Reading a nanobody interface one change at a time

The target is an RNA-binding protein from Pseudomonadota.

Target sequence: MRMDVLLWYLRLVRSRSQGKSLAEQGVIRANGTRVVKAHHAVRCGDILTVPQGSRVLVLQIDHLPWRRGPAEEAIACYREPEDRCAAG

Starting nanobody, numbered sequentially along the chain: QVQLVESGGALVQPGGSLRLSCAASGFTSSTYIDRWYRQAPGKEREWVAGITSSRSVPSYEDSVEGRFTISRDDARNTVYLQMNSLKPEDTAVYYCTKVAFYRAPKGPDEYWGQGTQVTVSS

In silico complex, binder last:
């Protein structure tokens, strides 16, 4: 699935055009590697690092969205890393 | 400390098969990717294959897709690279890596093994 479409469907940007711009800025990482192309292929299990305003969001893709649905549908497509550190 | 130890590198004939292993110790993150890299003499290190901590489609560099298979045994904390139809161009030191991801603002941690030599020659 294209990165620009994924960002749009997950409601991380307001339009596909914004998704294209964000992906081409080189500020997104996929599996630790900088993304530079809007058509960068995203697969289930990929770990994305996405700037969101003053924050950075780290998300693991569980399912590829098939549309830009309601926010609850988008959030169900991914998980964030857990905060736990291994107790010593 | 986190340690990654590769094994299984050998001299093999073209067309042969080899299975590399990467045993991890001290690693505790739940969100991560396992990767294999390789470096041939005089060349830059290049990505070969990757697989994330959750169910995912493994990914491969184009020249190895269909010949190499990455897999993971969570019970043994070991990652494998099955290499089939080996070619002289596959000759390199192979490295396993892990990248652990955390909720921001903590940056990711990256770990590398010392490498195992694979030589494909007739």
């Amino acid at each position: 699935m294209r990165m620009d479409v994924l960002l749009w469907y997950l409601r991380l940007v307001r339009s596909r055009s914004q998704g294209k711009s964000l992906a081409e800025q080189g500020v997104i990482r996929a599996n630790g590697t900088r993304v530079v192309k809007a058509h960068h292929a995203v697969r289930c299990g990929d770990i994305l690092t996405v700037p969101q305003g003053s924050r950075v969001l780290v998300l693991q893709i569980d399912h590829l969205p098939w549309r830009r649905g309601p926010a609850e549908e988008a959030i169900a497509c991914y998980r964030e890393p857990e905060d736990r550190c291994a107790a010593g | 400390q986190v340690q990654l130890v590769e094994s299984g590198g050998a001299l093999v004939q073209p067309g042969g098969s080899l299975r590399l292993s990467c045993a991890a110790s001290g690693f505790t993150s739940s969100t991560y990717i396992d990767r294999w890299y390789r470096q041939a003499p005089g060349k830059e290190r290049e990505w070969v294959a990757g697989i994330t901590s959750s169910r995912s489609v493994p990914s491969y560099e184009d020249s190895v897709e269909g010949r190499f298979t990455i897999s993971r045994d969570d019970a043994r904390n070991t990652v494998y690279l099955q290499m089939n139809s080996l070619k002289p161009e596959d000759t390199a030191v192979y490295y396993c890596t892990k990248v652990a991801f955390y909720r921001a603002p903590k940056g990711p941690d990256e770990y590398w093994g010392q490498g195992t030599q694979v030589t494909v020659s007739s």

The structures and every rise or fall in binding described here are computed predictions, none confirmed by measurement.

What happens when T52A shortens a threonine in the nanobody's CDR2? The mutant is a poorer predicted binder. T52 rests against target G45 and I47 and hydrogen bonds to the G45 backbone, whereas the alanine mutant cannot be placed reliably. The hydroxyl and extra bulk probably help seat the loop. The starting design remains the parent sequence, the best so far and the base for the next change.

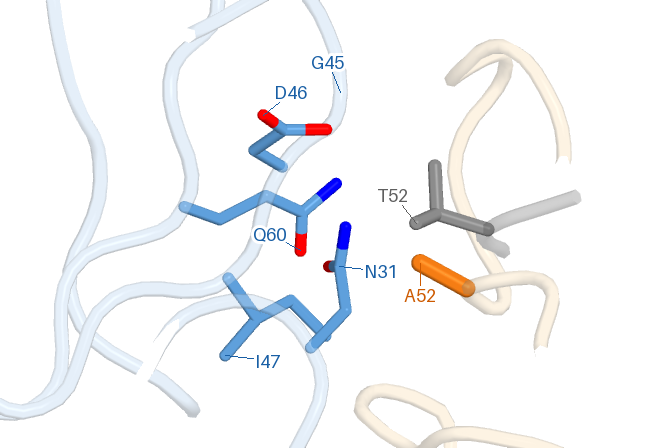
T52A, with the old side chain in gray, the new one in orange and target residues, including G45 and I47, in blue. Each close-up shows one of several predicted models, with close polar atoms joined by dashes; the text goes by what most predictions agree on, which may be fewer bonds.

How does a positive charge fare in CDR1, with S30R? Predicted binding is about level, so the change is not kept. Serine only grazes target E82, while arginine forms a salt bridge with it and uses its backbone to hydrogen bond to target D83. The cost of desolvating and ordering a long side chain may cancel that benefit.

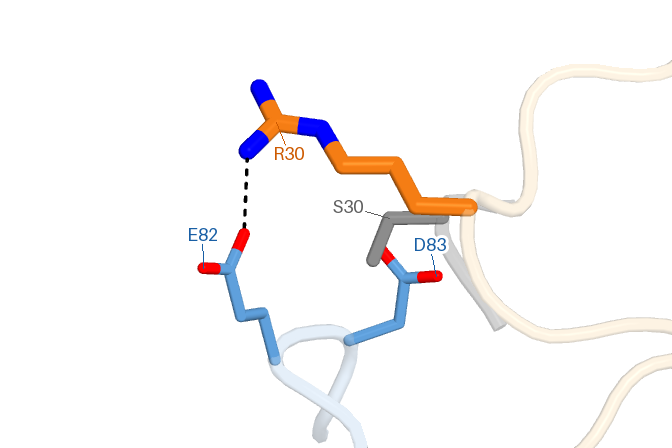
S30R beside target E82 and D83.

And a positive charge in CDR2, with S59K? This is a predicted loss, and serine stays. S59 makes only faint contact with target R43, and with lysine no dependable binding arrangement emerges. Repulsion between the two positive side chains is a plausible cause.

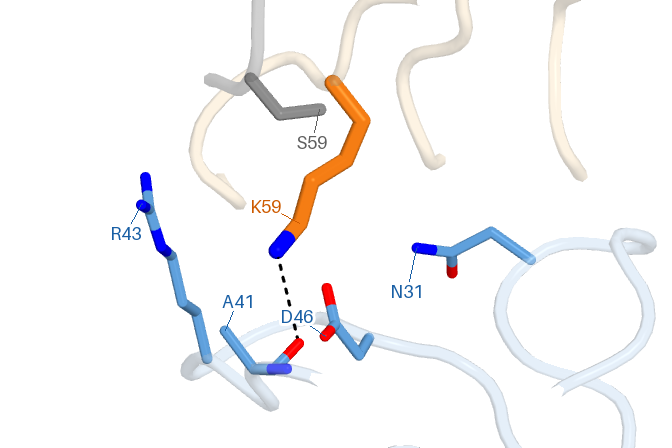
S59K with target N31, A41, R43 and D46.

What if CDR1 takes a negative charge, through S30E? The result is a poorer predicted binder, which is set aside. Serine's light touch on target E82 gives way to an uncertain complex. Since arginine made little difference here, the position seems to tolerate a positive charge, while an acid may be repelled by E82.

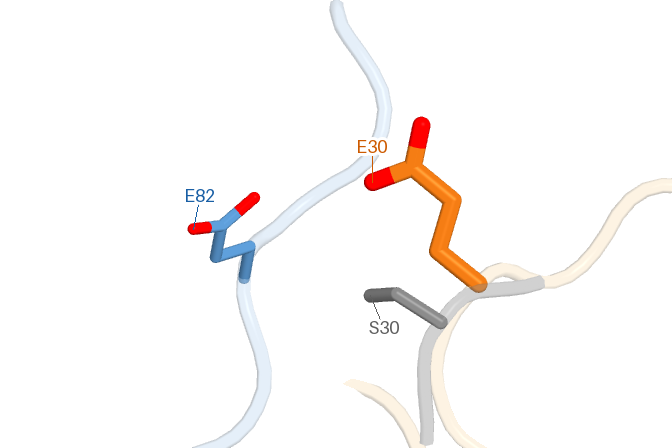
S30E near target E82.

What does K106Y do, exchanging a CDR3 lysine for an aromatic ring? It brings a predicted gain and becomes the parent sequence. Lysine has no lasting partner, but tyrosine lies against target R84. Nearby, binder D109 gains a salt bridge to R84, binder Y102 meets target A87, and the backbones of binder R103 and target E82 hydrogen bond. The ring may help settle CDR3 along this end of the target.

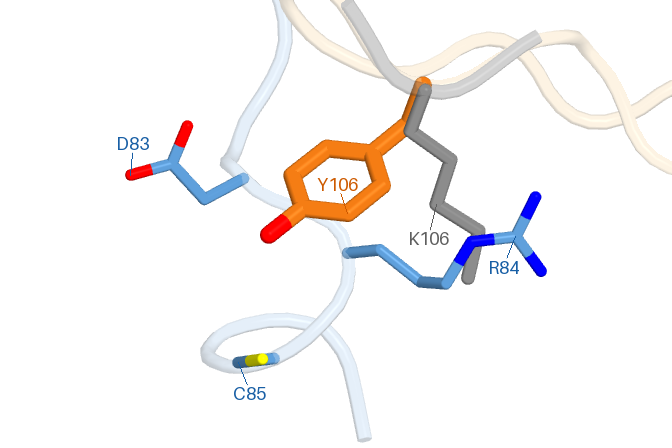
K106Y with target D83, R84 and C85.

Suppose D109T removes a negative charge from CDR3: what follows? A predicted loss, so aspartate is retained. Threonine gives up the salt bridge to target R84 and finds no stable replacement, and the new contacts of binder Y102 with A87 and R103 with E82 go too. Binder S30 and Y102 pick up target D83, apparently too little to replace the charge pair.

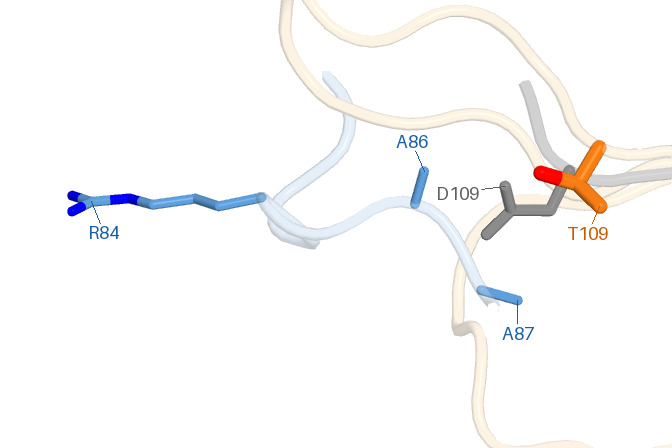
D109T with target R84, A86 and A87.

How does F101L fare, trading one hydrophobic CDR3 residue for another? It is a far poorer predicted binder and is dropped. Phenylalanine covers target N31, G32 and I47, whereas leucine leaves the nanobody without a convincing placement. This patch seems to need the breadth of a flat ring as well as its hydrophobicity.

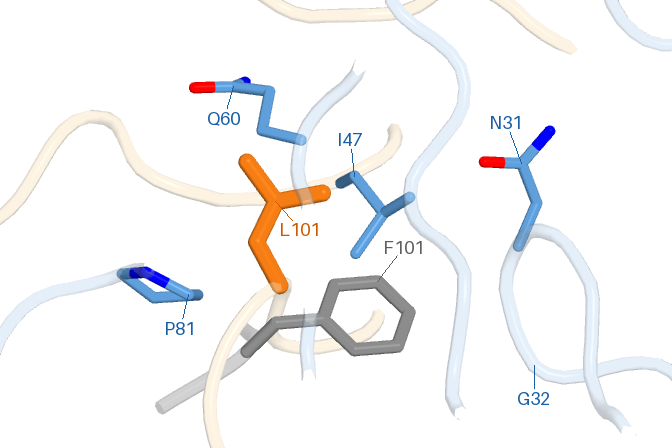
F101L laid onto the parent sequence's pose, with target N31, G32 and I47.

What about P58D, putting an acid in place of a CDR2 proline? The outcome is a predicted loss, and proline stays. Both residues hydrogen bond through their backbone to target R43, and aspartate adds no salt bridge. Binder V57 gains target G45, but binder S53 loses its bond to target Q60, and F101 leaves target N31 and G32. Proline's rigidity may support contacts some distance away.

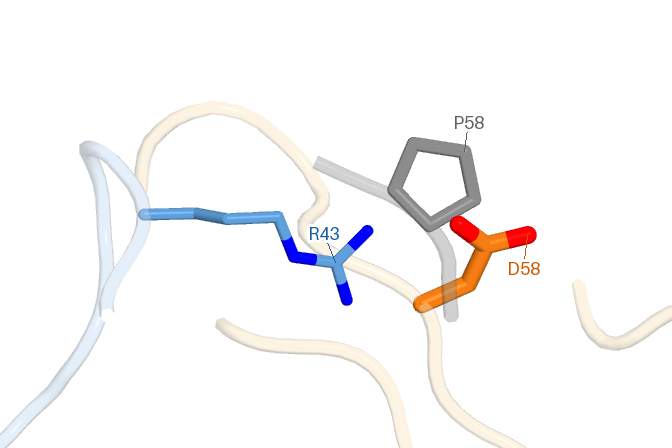
P58D beside target R43.

What comes of replacing a CDR3 proline, with P105R? This mutant is a better predicted binder and takes over as the parent sequence. Proline has no consistent contact, while arginine lies against target C85, and the nanobody shifts. Binder S54 now bonds to target R79, F101 reaches target V58, and Y106 bonds to the backbone of target V27. In exchange, binder P58, Y102 and R103 lose their links to target R43, A87 and E82, respectively. The benefit may owe more to the repositioning than to arginine's own contact.

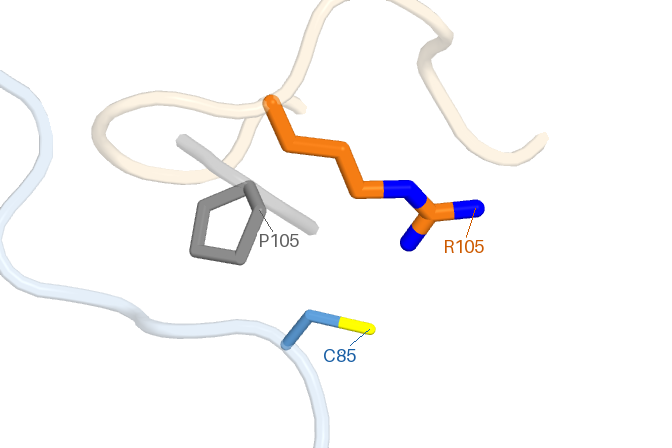
P105R beside target C85.

What is the effect of removing the neighboring methyl group in CDR3, with A104G? Predicted binding is essentially unchanged, and alanine is kept. Either residue only brushes target V56 and V58. Binder R103 regains its backbone bond with target E82, and binder R105 moves against the similarly charged target R84, with no evident net benefit.

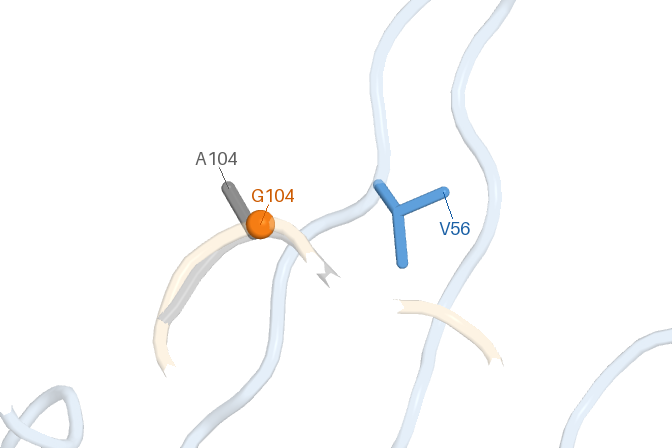
A104G near target V56.

How about a slightly longer hydrophobic side chain early in CDR3, with V99L? Here there is a predicted gain, and leucine joins the parent sequence. Valine makes no persistent contact, and leucine just skims target N31 and G32. Binder R103 and R105 gain the same contacts as with A104G, which brought no advantage, so the contacts do not really explain this result.

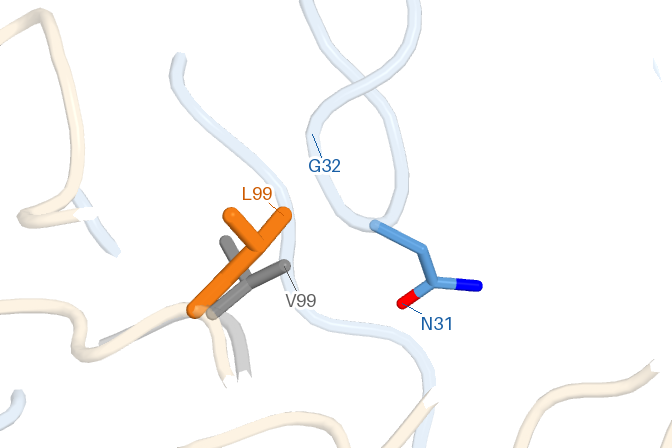
V99L with target N31 and G32.

What does a smaller ring do in CDR3, with Y102H? It makes a poorer predicted binder, so tyrosine remains. Y102 presses against target R84, while histidine scarcely reaches target V58 and P81. Binder R105 also leaves R84, and R103 loses its backbone bond with target E82. The larger ring probably helps hold these two loops together.

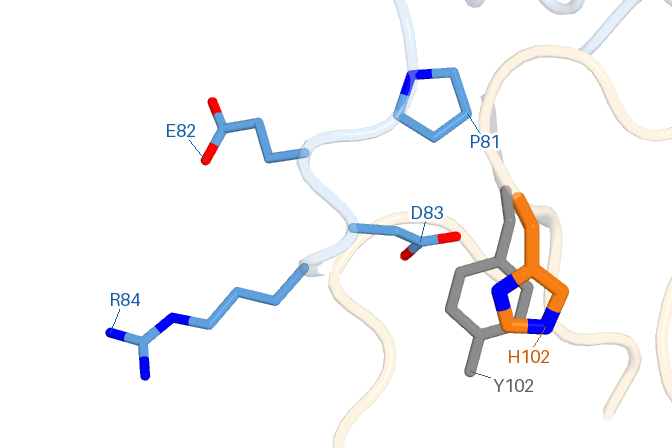
Y102H with target P81, E82, D83 and R84.

What if R105Y puts another aromatic residue into CDR3? The predicted loss is large, and arginine stays. R105 lies against target R84 despite their like charges, whereas tyrosine turns to target V56. Binder S53 gains a bond to target Q60, but Y106 loses both packing and hydrogen bonding at target V27, and F101 loses target G32. The new ring may disturb the aromatic residues already in place.

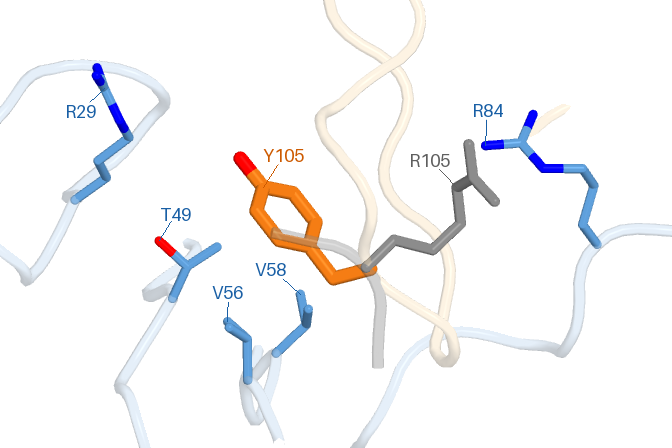
R105Y with target V56, V58 and R84.

How does CDR1 respond to a much larger side chain, with T31W? The mutant is a much poorer predicted binder and is not carried forward. Threonine sits against target I47 and P81. Tryptophan leaves I47, spreads over target Q60, R79, E80 and P81, and hydrogen bonds to target E82. Other contacts appear too, but binder T52 loses target G45, and F101 loses target N31 and G32. The bulk seems to displace contacts worth more than those it adds.

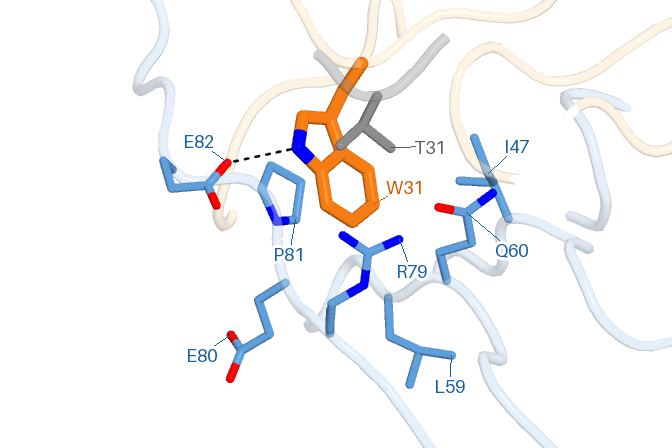
T31W with target I47, Q60, R79, E80, P81 and E82.

What about a beta-branched side chain in CDR3, with F101I? This gives a large predicted loss, leaving the parent sequence as it is. Phenylalanine now spans target N31, G32, I47 and V58, and the isoleucine mutant yields no trustworthy complex. Leucine fared similarly, which strengthens the inference that the ring's size and shape matter.

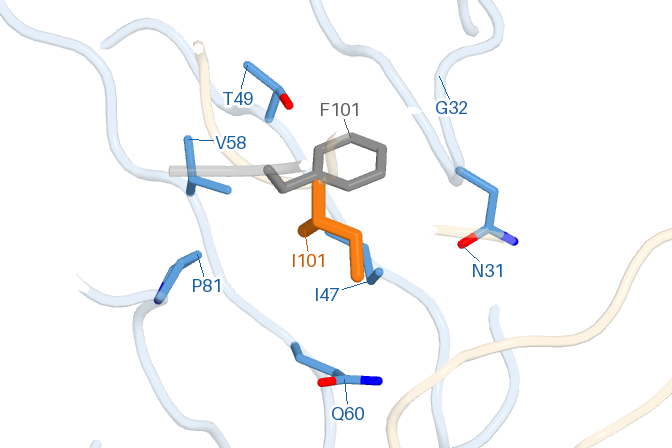
F101I laid onto the parent sequence's pose, with target N31, G32, I47 and V58.

What happens when Y106W enlarges a CDR3 ring? It is a poorer predicted binder, and tyrosine is retained. In this parent sequence, Y106 contacts target V27, R29, T49, P51 and V56, hydrogen bonding to R29 and the V27 backbone. Tryptophan keeps only T49, P51 and V56. Binder S30 and Y102 gain target D83, but S54 loses its bond to target R79, and R103 loses its E82 bond and D83 packing. Tyrosine's size and hydroxyl probably suit this partly polar site better.

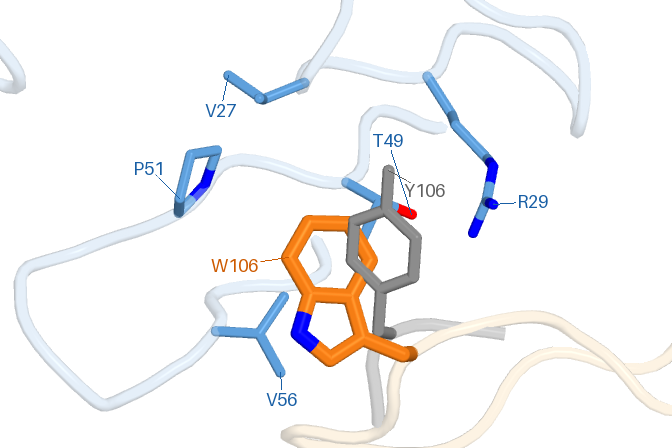
Y106W with target V27, R29, T49, P51 and V56.

The best design overall carries V99L+P105R+K106Y. It is a far better predicted binder than the start, and its interface is modelled with confidence.

Final sequence: QVQLVESGGALVQPGGSLRLSCAASGFTSSTYIDRWYRQAPGKEREWVAGITSSRSVPSYEDSVEGRFTISRDDARNTVYLQMNSLKPEDTAVYYCTKLAFYRARYGPDEYWGQGTQVTVSS

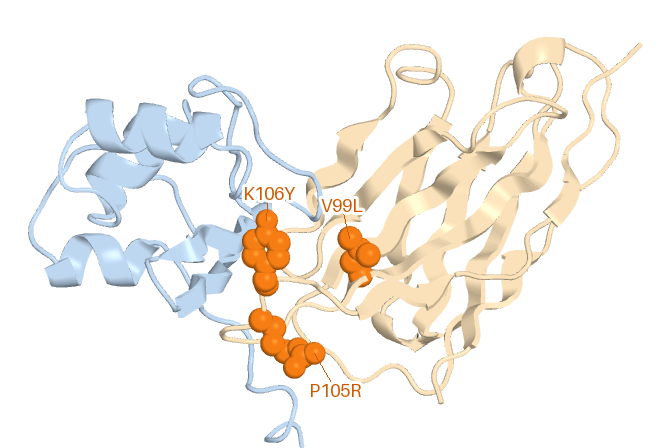
The final complex, with the target in pale blue, the binder in pale orange and the side chains changed by V99L+P105R+K106Y as orange spheres.

So what does this target want from a binder? The predictions favor two aromatic anchors in CDR3: phenylalanine at 101, over target N31, G32, I47 and V58, and tyrosine at 106, combining packing with hydrogen bonds to target V27 and R29. Along the target's charged loop, binder R103 pairs with E80 and D83, while target R84 is best met by aspartate at 109 and tyrosine at 102. Arginine at 105 and leucine at 99 are also favored, perhaps for their effect on how CDR3 sits. In the other binder loops, the preference is for compact threonines at 31 and 52 and proline at 58.

The predictions argue against aliphatic replacements at binder position 101, tryptophan at 31 or 106, tyrosine at 105, an acid at 30 and lysine at 59. Above all, they favor keeping F101 and Y106 seated over adding contacts at their expense.